The target was a winged helix-turn-helix transcriptional regulator from Halobacteria.

Target sequence: MAGRKPDVTDEEIIAVLSQASDPVLSTNEVAEQLPIKSNATQIRLKELRSAGRISGKQAGRSWVWWVDK

Starting minibinder: SLKEEKLARLIARAVKRVSKKIGISQDDLLSFIVILVEDAPEVDDAIDYVRDFKEDADDFDESTLRVIRELPKEALTPEEEKKTEEIRKLINQ

Backbone model:
């Protein structure tokens, strides 16, 4: 069992959305900017949405995410 | 339905195996997986979500593990609670 991946902060994840040139990103697009995989990224994004810190919706079989404004 | 019953048994098996692997209680993990599969458009997608979760379990960082432990406690709908109870019985048989 290898060591743990670096711990990604909520602020790092939100920054991916706020700094993106596209107004909306898919989970995979967010994960490409982070050292955690798409599944972990989705888990974190859903929690951030539940906490009211980002917006997101299911679009077909994918989720897409954004920050308001 | 018979597909949903098969999914429930798959979830029960995944909870038992992954709980030991990542050190999250069976109750917390079960509740989380029920939330995860509710996002699936169809039963086949739910099966894929469970399979992917099992595959990735070794790679979760500490913040992700914290979310898995904590999110279900405030997020379960009555229907999700009902599904959780049904699957808990499978885990305990």
């Amino acid at each position: 069992m290898a060591g743990r991946k670096p711990d990604v902060t909520d602020e790092e994840i939100i920054a991916v959305l706020s700094q993106a040139s596209d107004p909306v990103l898919s989970t995979n697009e967010v994960a490409e900017q982070l050292p955690i995989k798409s599944n972990a990224t989705q888990i974190r994004l859903k929690e951030l949405r539940s906490a009211g810190r980002i917006s997101g919706k299911q679009a077909g079989r994918s989720w897409v995410w954004w920050v308001d404004k | 339905s018979l597909k949903e019953e098969k999914l429930a048994r798959l979830i029960a098996r995944a909870v038992k195996r992954v709980s030991k692997k990542i050190g999250i209680s069976q109750d917390d993990l079960l509740s989380f997986i029920v939330i995860l599969v509710e996002d699936a458009p169809e039963v086949d997608d739910a099966i894929d979500y469970v399979r992917d979760f099992k595959e990735d379990a070794d790679d979760f960082d500490e913040s992700t593990l914290r979310v898995i432990r904590e999110l279900p406690k405030e997020a379960l709908t009555p229907e999700e609670e009902k599904k959780t109870e049904e699957i808990r019985k499978l885990i305990n048989q």

All structures and changes in binding described here were computed, and none was checked by measurement.

The first variant, Asp61Lys, altered a binder loop residue that formed a salt bridge with the target's Arg44 and hydrogen-bonded to its Val8 backbone, despite lying against its like-charged Asp7. With lysine, the complex was predicted to form far less readily. No reliable pose emerged, plausibly because the reversed charge repelled Arg44, and the starting design remained the incumbent.

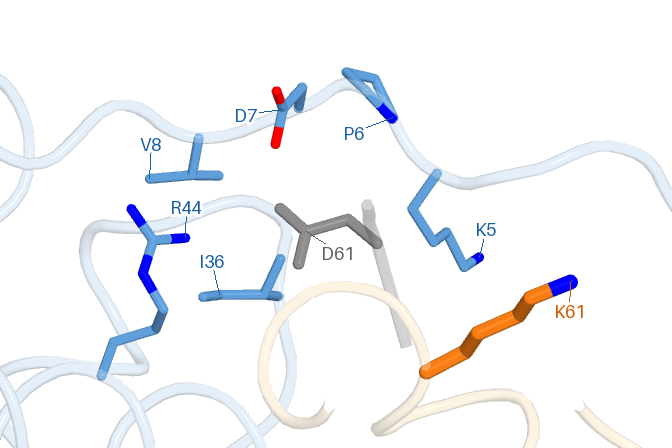
Asp61Lys overlaid on the incumbent's pose, with the old side chain gray, the new one orange, and target residues including Asp7, Val8 and Arg44 blue. The close-ups each come from a single predicted structure, whose polar contacts are dashed; the description keeps to bonds found in a majority of the models.

Asp61Leu put a hydrophobic residue at the same spot, facing target Arg44. This variant was predicted to bind much less tightly and could not be placed confidently. Losing the carboxylate's polar bonds apparently sufficed, even without charge reversal.

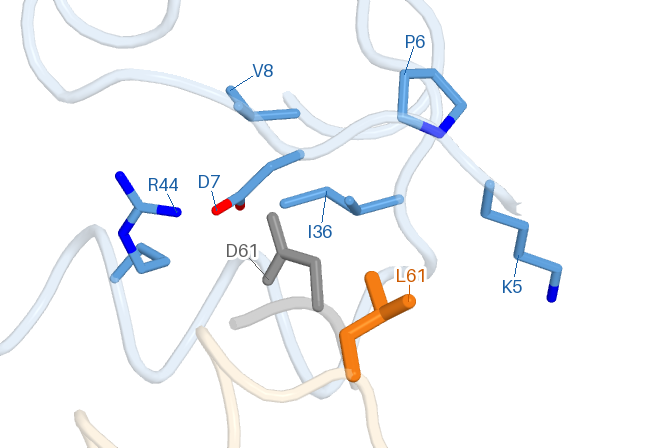
Asp61Leu beside target Asp7, Val8 and Arg44.

Val67Lys changed a residue in the binder's fourth helix that rested against target Ile43 and Glu47. It appeared detrimental to predicted binding. The new contacts were uncertain, but any attraction to Glu47 probably failed to repay the loss of compact hydrophobic packing.

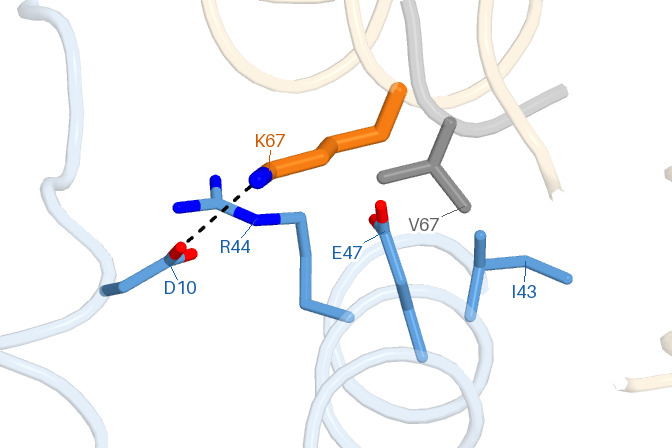
Val67Lys near target Ile43, Arg44 and Glu47.

Ile68Tyr enlarged the neighboring binder residue, which also touched target Ile43. On this prediction, binding would be much weaker. The pose was unresolved; a bulky ring may not have fitted where isoleucine did.

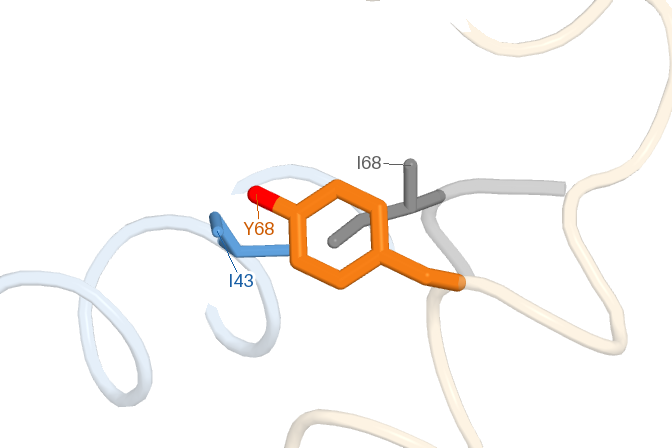
Ile68Tyr overlaid on the incumbent's pose beside target Ile43.

Asp45Glu lengthened an acid in the binder's third helix that paired with target Arg61. Its computed affinity trailed the incumbent's, with no dependable structure. Since the charge was unchanged, side-chain reach probably mattered.

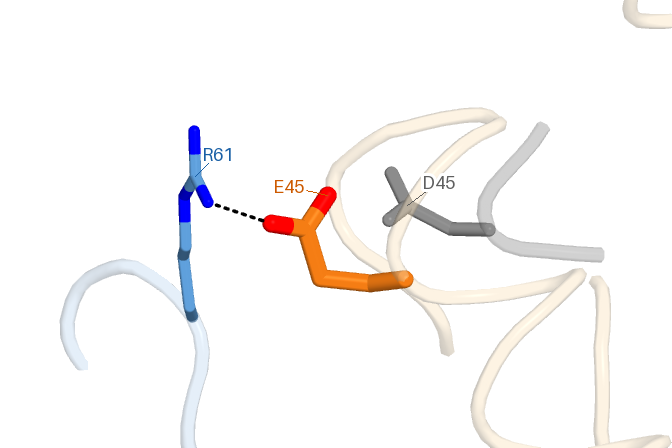
Asp45Glu with target Arg61.

Asp56Tyr replaced a third-helix binder residue that lay against target Asn39 and hydrogen-bonded to it. The complex was expected to form less readily. Its geometry was uncertain, but a large neutral ring may have suited this polar spot less than a small acid.

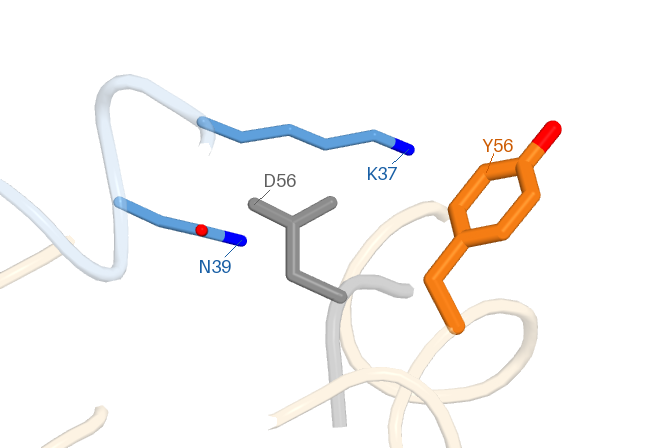
Asp56Tyr near target Lys37 and Asn39.

Phe53Asn removed a ring on the same binder helix that only grazed target Asn39 and Ile43. The variant was predicted to bind far less tightly and had no settled pose. Such light contacts did not explain the loss; the ring may have supported the binder's own fold.

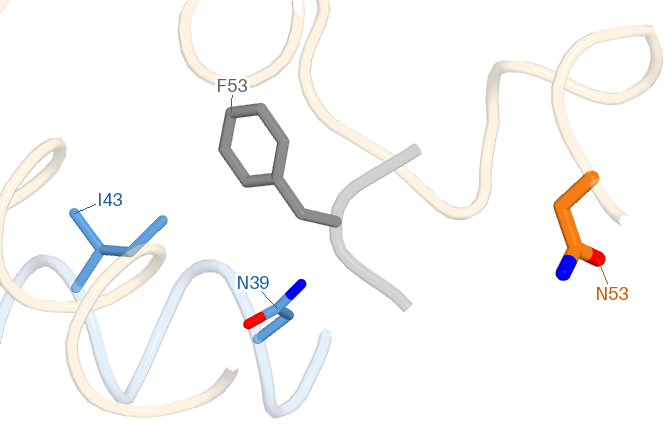
Phe53Asn overlaid on the incumbent's pose near target Asn39 and Ile43.

Asp56Gln/Phe60Leu/Asp61Ser changed the binder's acidic partners for target Asn39 and Arg44, along with a loop phenylalanine that covered target Ala40 and Ile43. The combination appeared highly detrimental to modelled binding and gave no trustworthy arrangement. Losing binder Asp61 was a likely contributor, though the three effects could not be separated.

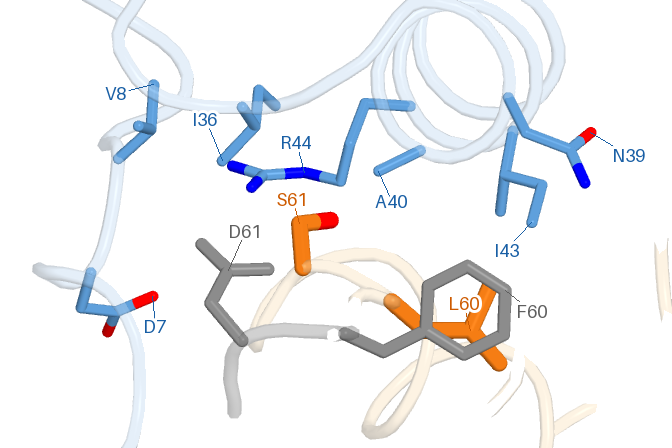
Asp61Ser and Phe60Leu overlaid on the incumbent's pose near target Asp7, Ala40, Ile43 and Arg44.

Asp56Val put a small hydrophobic side chain where the binder had hydrogen-bonded to target Asn39. The prediction was for weaker binding, with unclear contacts. Together with the tyrosine result, this suggested that the acid's chemistry mattered more than size alone.

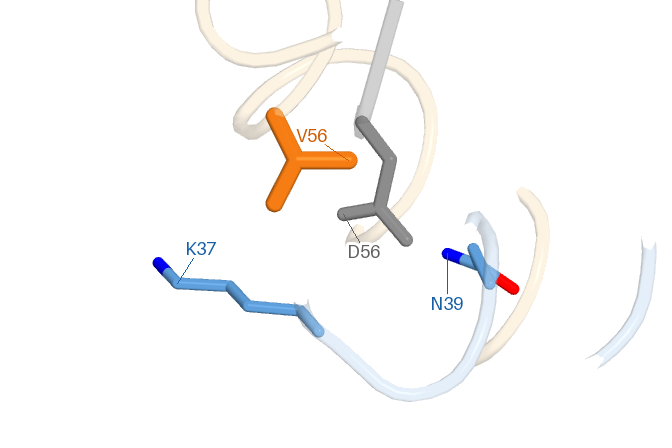
Asp56Val beside target Lys37 and Asn39.

Asp59Trp replaced a binder loop acid that touched target Lys5 and formed a salt bridge with target Lys37. Predicted affinity fell far short of the incumbent's. No convincing pose was found, perhaps because tryptophan offered those lysines bulk without a complementary charge.

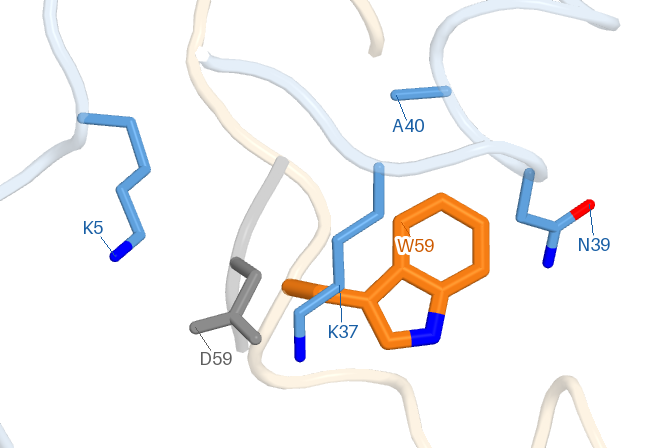
Asp59Trp overlaid on the incumbent's pose near target Lys5 and Lys37.

Thr64Trp enlarged a residue in the binder's fourth helix that nestled against target Ala40 and Ile43. The complex was predicted to form much less readily. Its contacts were unresolved, but tryptophan probably needed more room than this close approach allowed.

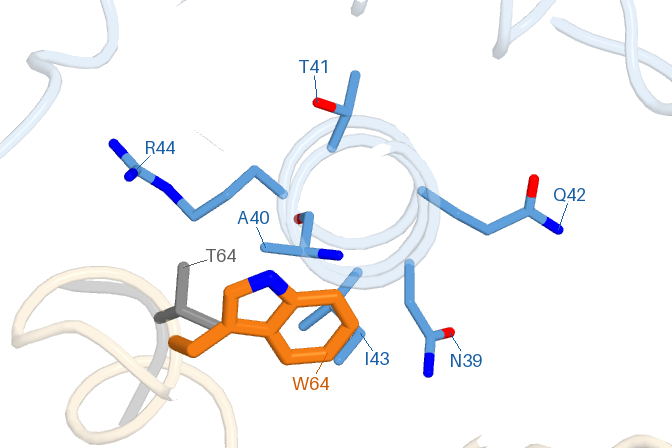
Thr64Trp overlaid on the incumbent's pose near target Ala40, Ile43 and Arg44.

Asp59Glu lengthened the binder loop acid beside target Lys5 and Lys37. This variant was predicted to bind more tightly and became the incumbent. Glutamate kept the Lys37 salt bridge, though not the Lys5 contact in this model. Its extra reach may have let the charges pair more comfortably.

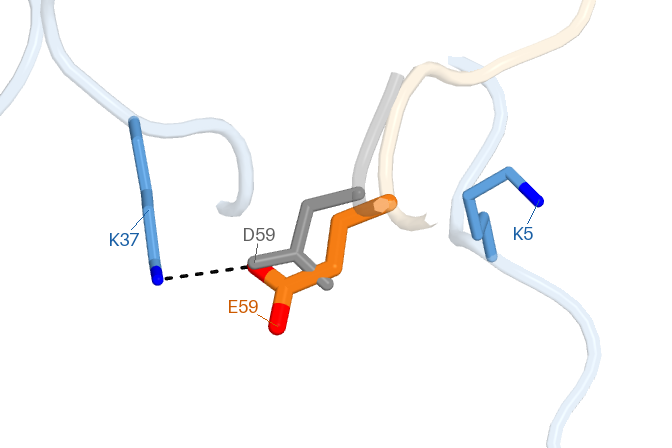
Asp59Glu with target Lys5 and Lys37.

Tyr49Phe/Glu74Arg/Glu80Ser came next. Binder Tyr49, in the third helix, and Glu80, in the fifth, had no persistent target contacts, while its loop residue Glu74 brushed target Ser50. The set appeared beneficial to predicted binding, and all three replacements were carried forward.

Binder Phe49 now leaned against target Asn39, binder Arg74 formed a salt bridge with target Glu47, and binder Leu36 gained contact with target Lys46. Ser80 on the binder still had no steady partner. Better packing and charge matching were both plausible causes, and this variant could not distinguish them.

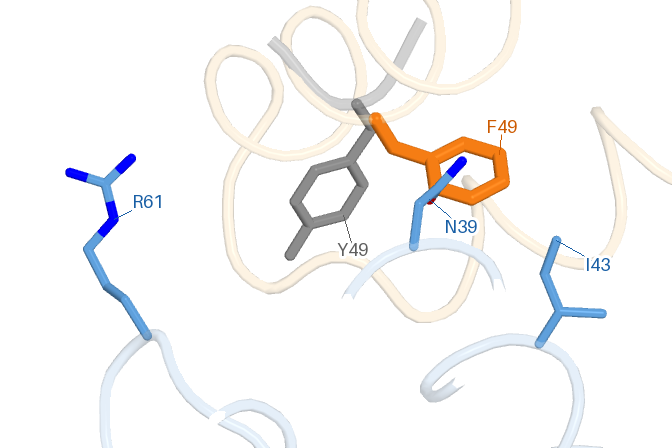
Tyr49Phe near target Asn39, Ile43 and Arg61.

Asp61Arg revisited the binder loop acid that bonded to target Val8 and Arg44. On this prediction, binding would be far weaker, and the pose was again unreliable. Like lysine and leucine, arginine lacked the carboxylate that this site seemed to require.

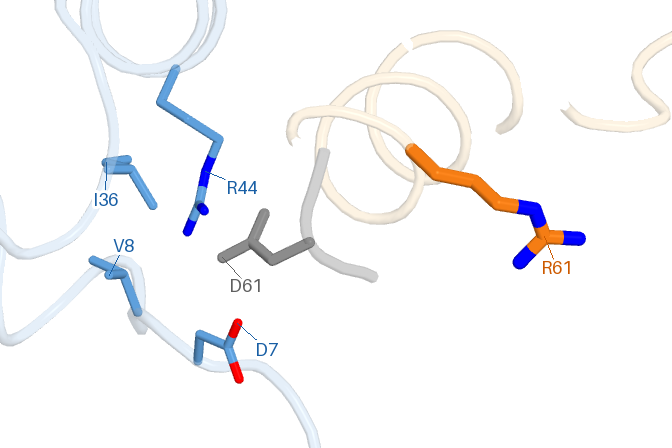
Asp61Arg overlaid on the incumbent's pose near target Asp7, Val8 and Arg44.

Leu36Gln introduced a polar side chain where the binder's second helix rested against target Lys46. Its predicted affinity exceeded the incumbent's, so it was kept. Glutamine only skimmed Lys46, and binder Asp39 lost contact with target Trp63, so the contacts did not explain the gain.

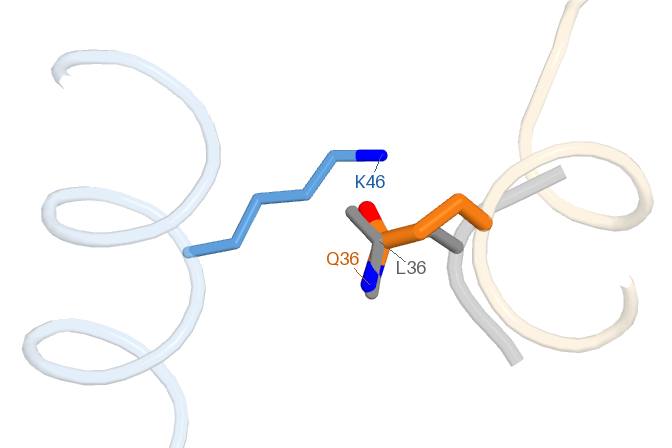
Leu36Gln beside target Lys46.

Phe32Ala trimmed away a ring in the binder's second helix that touched target Ile43. The complex was predicted to form more readily, making this the new incumbent. Alanine had no lasting target contact, but binder Gln36 now met target Ile43 and made a backbone hydrogen bond with target Lys46, while binder Glu42 reached target Arg61. Removing the ring may have let nearby residues settle closer.

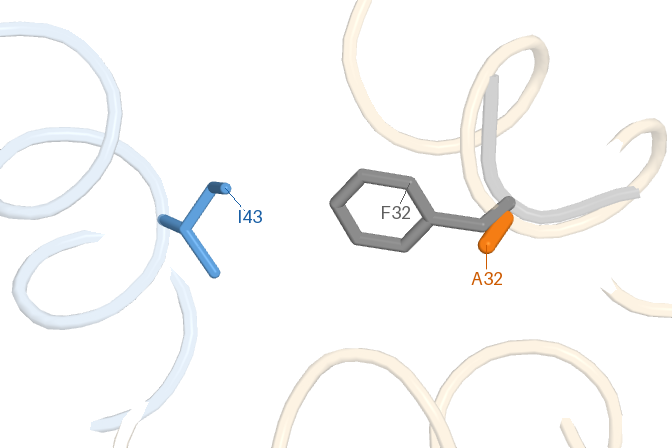
Phe32Ala beside target Ile43.

Phe49Tyr restored the hydroxyl on a third-helix binder ring that by then touched target Asn39 and Ile43. The variant was predicted to bind far less tightly, so phenylalanine stayed. Tyrosine kept the Asn39 contact, but both it and binder Phe53 lost Ile43, and binder Glu42 no longer lay against target Arg61.

A new hydrogen bond from binder Gln36 to target Gln42, and renewed contact between binder Asp39 and target Trp63, did not compensate. The hydroxyl probably disturbed hydrophobic packing around Ile43. This reversal isolated the value of Phe49, at least in this background.

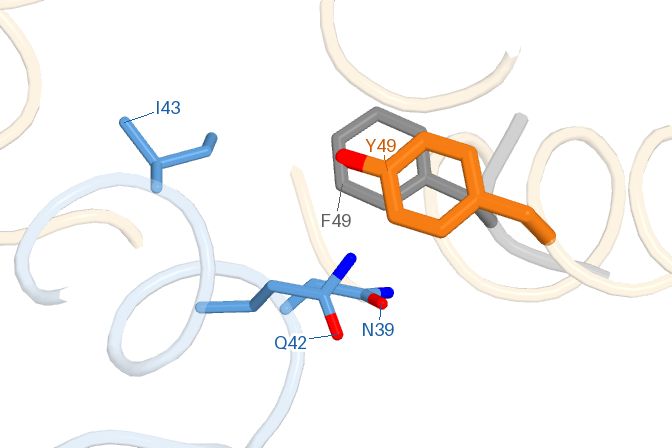
Phe49Tyr near target Asn39, Gln42 and Ile43.

The best design overall carried Phe32Ala/Leu36Gln/Tyr49Phe/Asp59Glu/Glu74Arg/Glu80Ser. It had a confidently modelled interface and was predicted to bind far better than the start.

Final sequence: SLKEEKLARLIARAVKRVSKKIGISQDDLLSAIVIQVEDAPEVDDAIDFVRDFKEDADEFDESTLRVIRELPKRALTPESEKKTEEIRKLINQ

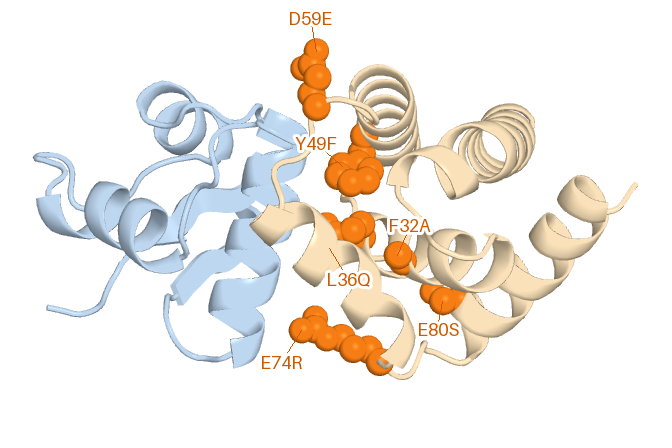
The final complex, with the target pale blue, the binder pale orange, and side chains that differ from the start shown as orange spheres.

The predictions favored a closely fitted hydrophobic patch around target Ile43 and Ala40, built from binder Phe49, Phe53, Phe60, Thr64, Val67 and Ile68. At its edge, they preferred a small alanine at binder position 32 and a polar glutamine at 36.

Around that patch, they favored complementary charges. Binder Asp61, paired with target Arg44, tolerated none of the replacements tried. Binder Asp56 and Glu59 faced target Lys37, binder Glu42 and Asp45 faced target Arg61, and binder Asp39 met target Lys46. Acid length mattered, with aspartate preferred at 45 and glutamate at 59. Binder Arg74 complemented target Glu47 and binder Ser63 hydrogen-bonded to target Asp7, though neither was tested alone.

The binder changes to avoid, on these predictions, were removing the acids at 56, 59 or 61, putting large rings at 64 or 68, and bringing polar groups into the patch at 49, 53 or 67.